Side-chain substitutions in an antibody Fv directed at a peptidase

The site on this peptidase posed a problem of mixed chemistry. Much of it lay in loops rich in glycine, serine and asparagine, beside a few aromatic and charged side chains. A binder had to cover the nonpolar surfaces while replacing the hydrogen bonds that polar groups would otherwise make with water.

Target sequence: MLSEHFSESEMSCHHCGQLPAGGISGVLLDGLERLRTIVGKPIYVTNAYRCPEHNAAVGGVSNSQHVHGTAADIYVDGMGVWELANICKQIFDGVGEYYGQEFVHVDMRDNGNSTGVYLWDDQE

Starting Fv: VH: QVQLQESGAGLVKPSETLSLTCGVAGGSIRKFYWSWIRQPPGKGLEWIGEISSSGIIDYNPSLKSRVTISVDTSKSQFSLKLSSVTAADTAVYYCARNDYISDDSNLIDYWGQGTLVTVSS VL: DIQMTQSPSILSASVGDRVTITCRASQSIYKHLAWYQQKPGKAPTLVIYDASKLQSGVPSRFSGTESGTEFTLTISSLQPDDFATYYCQQAFDPPYTFGQGTKLEIK

All structures and binding effects described here were predicted by computation, and none was measured. Binder residues carry the prefix H: (heavy chain) or L: (light chain), and target residues carry none. Numbering is sequential along each chain and follows no antibody scheme. A script chose the substitutions, and each design was compared with its parent sequence, the best design up to that point.

Computationally, the binder carrying H:aspartate 99 to asparagine and L:phenylalanine 92 to proline bound less favorably than the parent sequence. H:Asp99 had hydrogen-bonded to Tyr118, while L:Phe92 had rested against Ala56, Gly59 and Gly60 and bonded to Ser62 through its backbone. The variant could not be placed reliably. Proline lacks an amide hydrogen and may have disturbed the Ser62 pairing, but either substitution could have been responsible, and neither was kept.

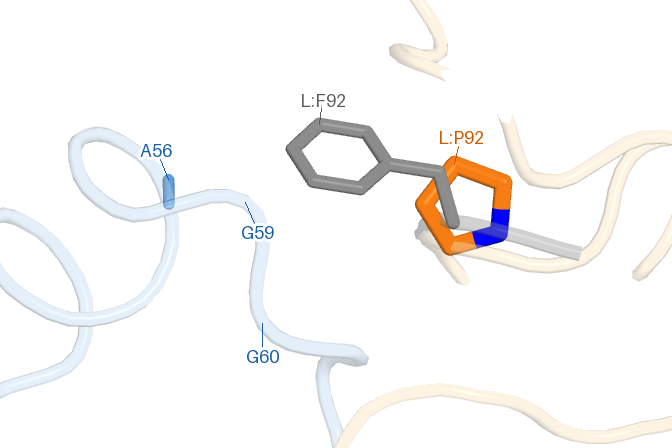
L:Phenylalanine 92 to proline beside Ala56, Gly59 and Gly60, with the old side chain in gray, the new one in orange and target residues in blue. Dashes in these pictures mark polar contacts in a single prediction; the text follows the consensus of the predictions, so the two can differ.

Judged against the parent sequence, the H:lysine 31 to leucine variant had a firmer predicted hold, and it became the new parent. In the first heavy-chain loop, leucine retained contact with Arg109 and Tyr118 but gave up Ser114 and Gly116, including a hydrogen bond to the Gly116 backbone. These losses did not explain the gain.

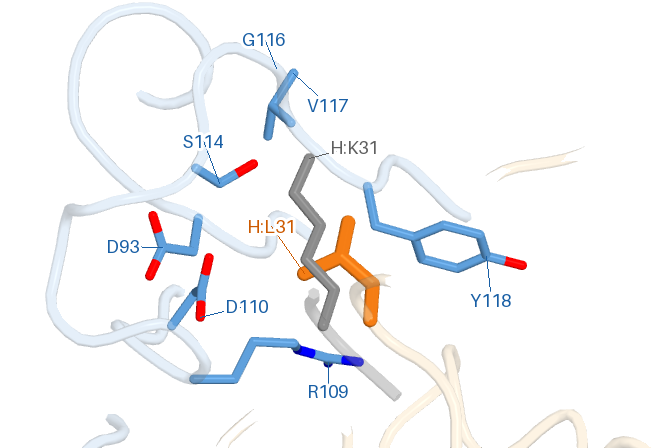
H:Lysine 31 to leucine, with Arg109, Ser114, Gly116 and Tyr118.

Combining H:leucine 31 to isoleucine with L:phenylalanine 92 to leucine improved predicted binding, and both were carried forward. H:Ile31 lay against Val117 and Tyr118, leaving Arg109. L:Leu92, in the third light-chain loop, preserved the backbone pairing with Ser62 but shed the packing made by the ring, and L:Tyr30 lost a bond to Ala57. This design alone could not apportion the credit.

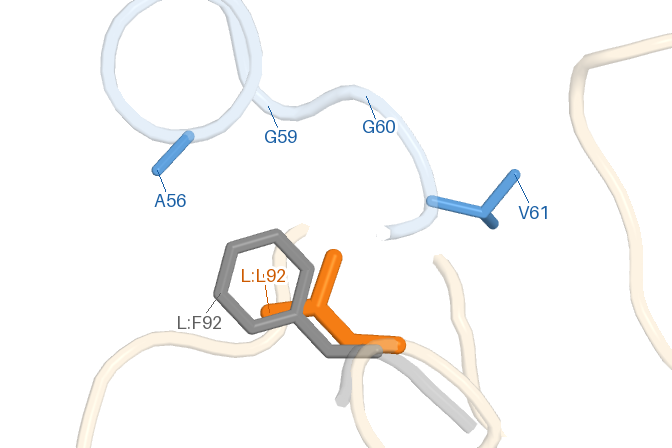
L:Phenylalanine 92 to leucine, with Ala56, Gly59, Gly60 and Val61.

The computed effect of H:arginine 30 to histidine with H:aspartate 103 to arginine was strongly unfavorable, and the parent sequence stood. H:Arg30 had formed a salt bridge with Asp110. H:Asp103, in the third heavy-chain loop, had hydrogen-bonded to Ser64 and the Gln65 backbone while fitting against His105 and Trp120. No dependable complex emerged, although a long cation seemed a poor substitute for that compact acceptor.

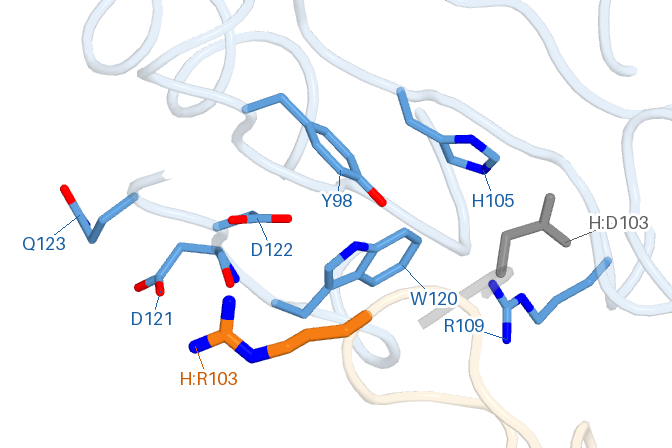
H:Aspartate 103 to arginine, overlaid on the parent pose near His105, Arg109 and Trp120.

Changing L:tyrosine 30 to leucine left the modelled hold looser, and the substitution was dropped. Both side chains met Gly59 from the first light-chain loop, so the contacts offered no clear cause.

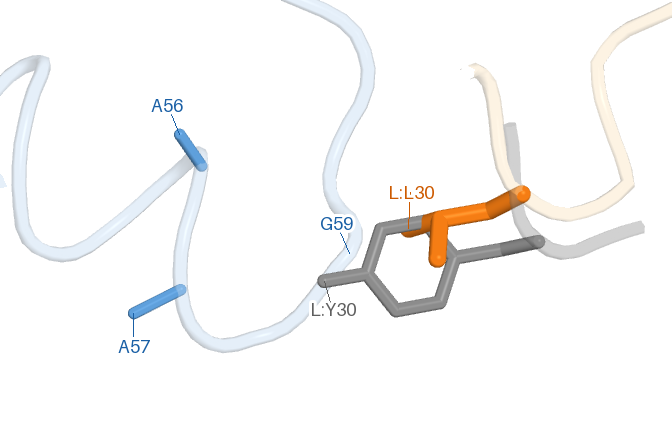
L:Tyrosine 30 to leucine, with Ala56, Ala57 and Gly59.

The design carrying H:asparagine 98 to glutamine and L:tyrosine 30 to phenylalanine was computed to bind less well than the parent sequence and was set aside. Neither residue at H:98 touched the target consistently, and L:Phe30 still met Gly59. Elsewhere, new contacts formed with Asn63 and Asp110, but H:Tyr100 lost hydrogen bonds to Asn63 and Gln65, and H:Ile101 lost one to Arg109. The longer glutamine may have shifted the third heavy-chain loop, though the missing tyrosine hydroxyl could also have mattered.

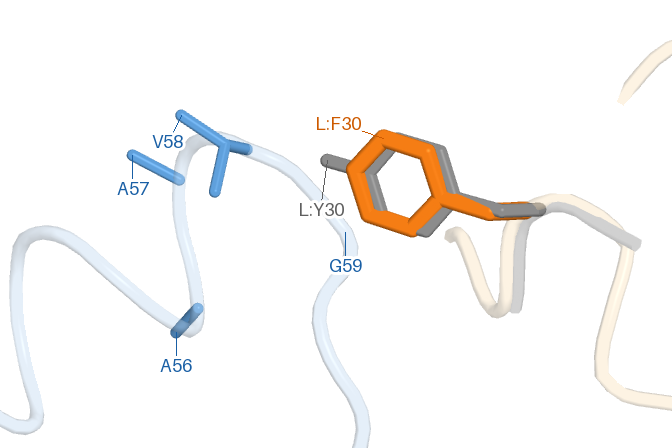
L:Tyrosine 30 to phenylalanine, with Ala56, Ala57, Val58 and Gly59.

Relative to the parent sequence, the H:asparagine 106 to glycine variant had a far looser predicted hold and was discarded. The asparagine had hydrogen-bonded to Asn63, and without it the binder's placement was uncertain. Glycine removed the bonding amide and may also have made the loop too flexible.

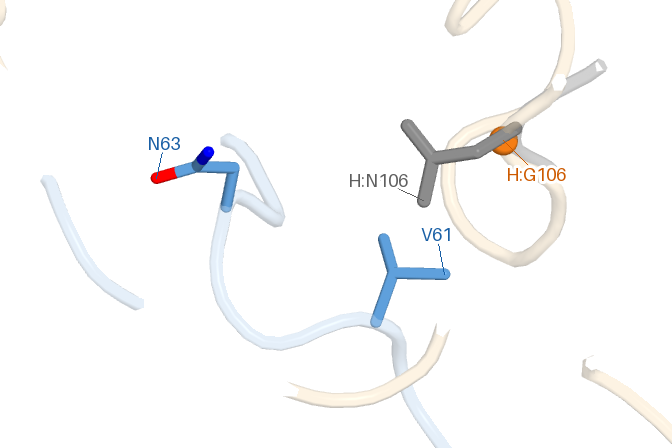
H:Asparagine 106 to glycine, with Val61 and Asn63.

The substitution of L:histidine 32 to phenylalanine severely impaired predicted binding and was not retained. Histidine had lain against Val61 and hydrogen-bonded to the Gly59 backbone. The variant gave no trustworthy pose, but a phenyl ring cannot make that bond, which suggested that aromatic bulk alone was insufficient here.

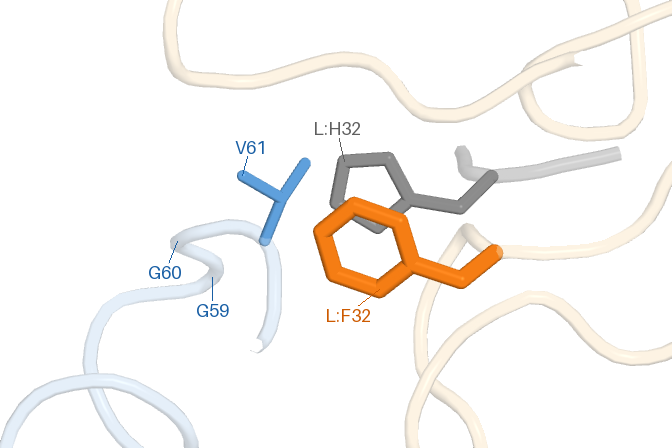
L:Histidine 32 to phenylalanine, with Gly59, Gly60 and Val61.

For H:tyrosine 100 to proline, the computed effect on binding was unfavorable, and tyrosine stayed. It had hydrogen-bonded to Asn63 and Gln65 and, through its backbone, to Arg109. Proline only grazed Arg109 and Tyr118. H:Ile101 also lost its backbone bond to Arg109, and H:Asp103 its contact with Trp120, consistent with a distorted loop.

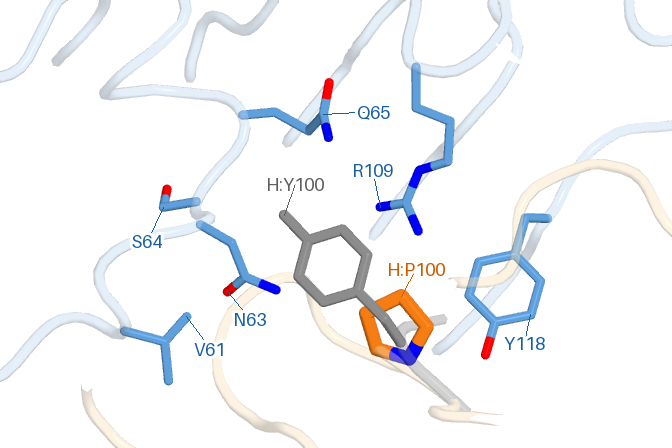
H:Tyrosine 100 to proline, with Asn63, Gln65, Arg109 and Tyr118.

Changing H:aspartate 103 to valine left the expected hold much looser, so the parent sequence was kept. No bound arrangement could be assigned with confidence. Valine has no side-chain acceptor for Ser64 or the Gln65 backbone, and those bonds apparently outweighed any repulsion between the aspartate and nearby Asp107.

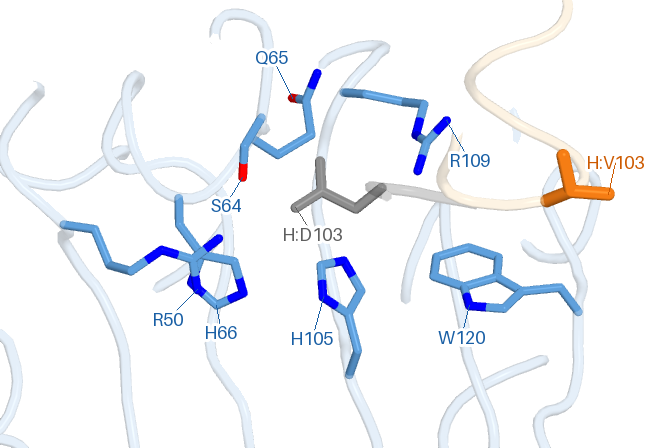
H:Aspartate 103 to valine, overlaid on the parent pose near Ser64, Gln65, His105 and Trp120.

Computationally, the binder carrying H:isoleucine 101 to tryptophan and H:aspartate 103 to glutamine bound far less favorably and was rejected. H:Ile101 had contacted Tyr118 and bonded to Arg109 through its backbone, but the new contacts could not be established. Tryptophan may have crowded the site, or glutamine, although polar, may have been too long to reproduce the aspartate's bonds.

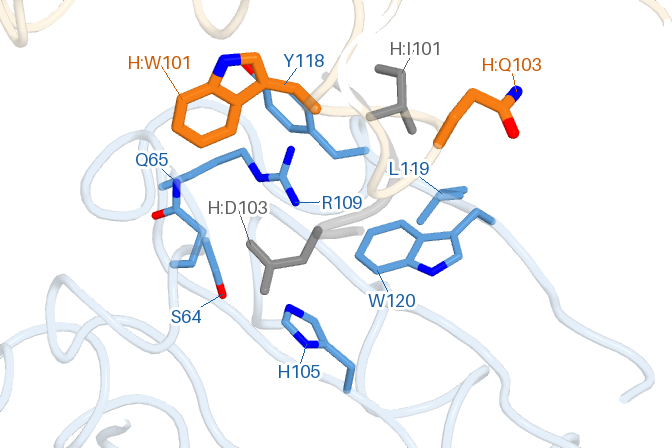
H:Isoleucine 101 to tryptophan and H:aspartate 103 to glutamine, overlaid on the parent pose near Ser64, Gln65, Tyr118 and Trp120.

With H:tyrosine 100 to isoleucine and L:leucine 92 to isoleucine, the predicted hold was about as firm as that of the parent sequence, which remained in place. H:Ile100 lost the bonds to Asn63 and Gln65 but, unlike proline, kept the backbone bond to Arg109. L:Ile92 added contact with Gly60 and a second bond to Ser62, and L:Tyr30 regained its bond to Ala57. Either the H:Tyr100 side chain was dispensable or the light-chain gains offset its loss.

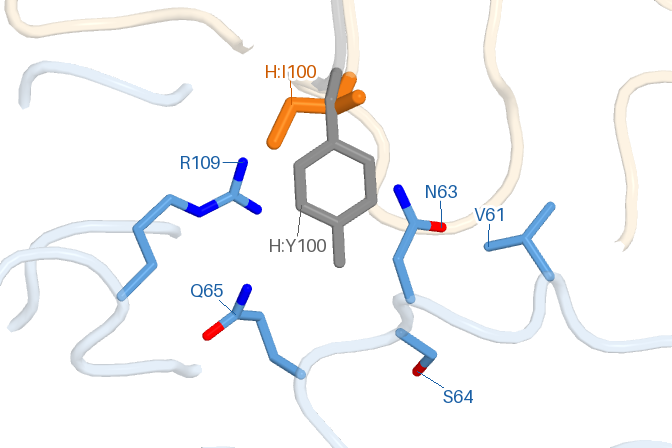
H:Tyrosine 100 to isoleucine, with Asn63, Gln65 and Arg109.

Pairing H:tyrosine 100 to glutamate with H:serine 105 to lysine greatly impaired modelled binding, and neither was adopted. H:Glu100 merely brushed Asn63 and Arg109, making none of the tyrosine's hydrogen bonds, while H:Lys105 stayed as marginal to Val61 as serine had been. H:Asp104 also came near the like-charged Asp122. Lost bonds and repulsion probably both contributed.

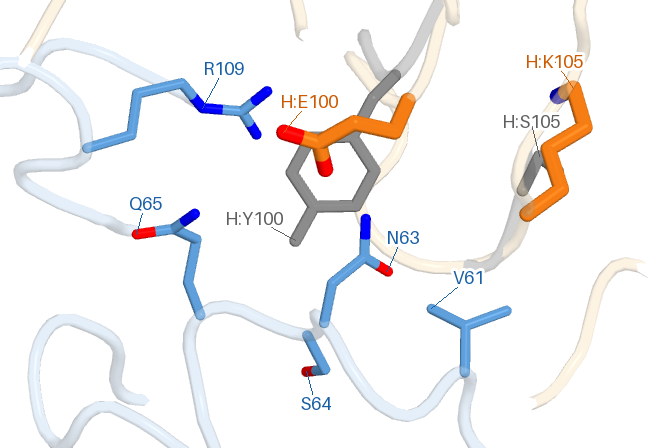
H:Tyrosine 100 to glutamate and H:serine 105 to lysine, with Val61, Asn63, Gln65 and Arg109.

The predicted effect of H:isoleucine 31 to lysine was favorable, and this design became the parent sequence. The restored lysine gave up Val117, kept Tyr118 and recovered the hydrogen bond to the Gly116 backbone. H:Phe32 gained packing and a backbone bond with Tyr118, and H:Ser53 bonded to Asp110, although H:Tyr100 no longer rested on Asn63. Lysine may have seated its loop better. Because leucine had outperformed it alongside L:Phe92, any such advantage might depend on the surrounding sequence.

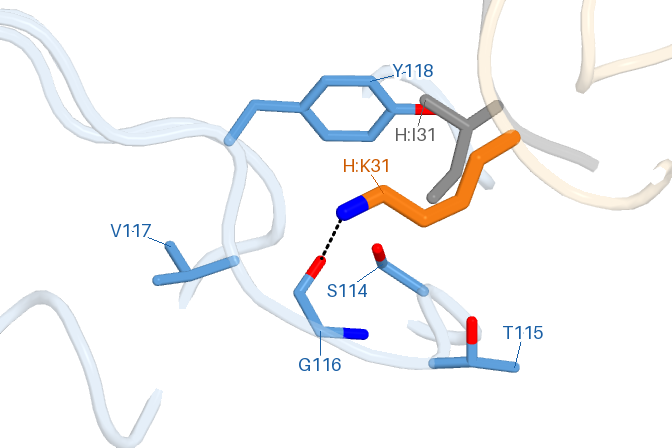
H:Isoleucine 31 to lysine, with Gly116, Val117 and Tyr118.

Changing H:serine 102 to alanine left the computed hold far looser, and serine was retained. Both residues contacted Trp120, but H:Phe32 lost its interactions with Tyr118, and H:Ile101 its bond to Arg109. Gains that included a salt bridge from H:Arg30 to Asp110 did not compensate. The serine hydroxyl, which made no bond to the target, may have supported the shape of its own loop.

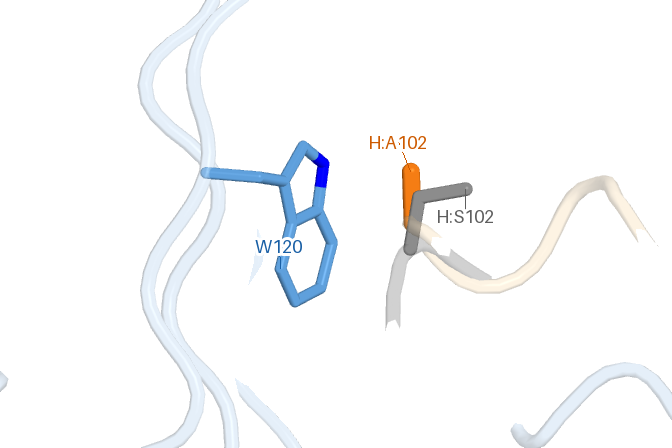
H:Serine 102 to alanine, with Trp120.

The best design overall combined the restored H:Lys31 with L:Leu92: VH: QVQLQESGAGLVKPSETLSLTCGVAGGSIRKFYWSWIRQPPGKGLEWIGEISSSGIIDYNPSLKSRVTISVDTSKSQFSLKLSSVTAADTAVYYCARNDYISDDSNLIDYWGQGTLVTVSS VL: DIQMTQSPSILSASVGDRVTITCRASQSIYKHLAWYQQKPGKAPTLVIYDASKLQSGVPSRFSGTESGTEFTLTISSLQPDDFATYYCQQALDPPYTFGQGTKLEIK

Its predicted binding was far better than that of the starting Fv, and its interface was modelled with moderate confidence. Since H:31 had returned to lysine, the only net substitution was L:phenylalanine 92 to leucine, which therefore accounted for the difference. The smaller side chain may have let the binder settle differently, as the final interface included new bonds from L:Asp93 to Ser62, from H:Asn106 to Asn63, and from the H:Tyr100 and H:Ile101 backbones to Arg109.

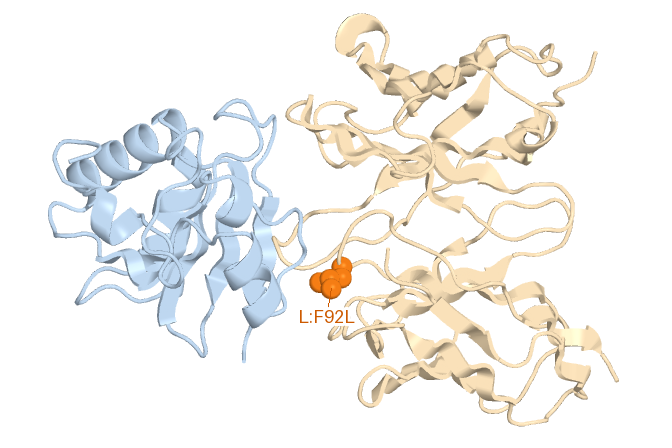
The whole final complex, with the target in pale blue, the binder in pale orange and the substituted side chain, L:Leu92, as orange spheres.

Taken together, the predictions favored a binder whose third heavy-chain loop carried the interface through small polar side chains: aspartate at H:103 for Ser64 and Gln65, asparagine at H:106 for Asn63, and serine at H:102 beside Trp120. They also favored intact backbone bonds from H:100 and H:101 to Arg109, with tyrosine or possibly isoleucine at H:100. On the light chain, they preferred a hydrogen-bonding histidine at L:32, tyrosine at L:30, and leucine over phenylalanine at L:92, with its backbone paired to Ser62. Position H:31 accepted several side chains that reached Tyr118, and lysine served in the best design. The predictions argued against replacing the small polar residues or L:His32 and against proline at H:100. Less certainly, because these were tested only in pairs, they disfavored proline at L:92 and added bulk or new charges in the third heavy-chain loop.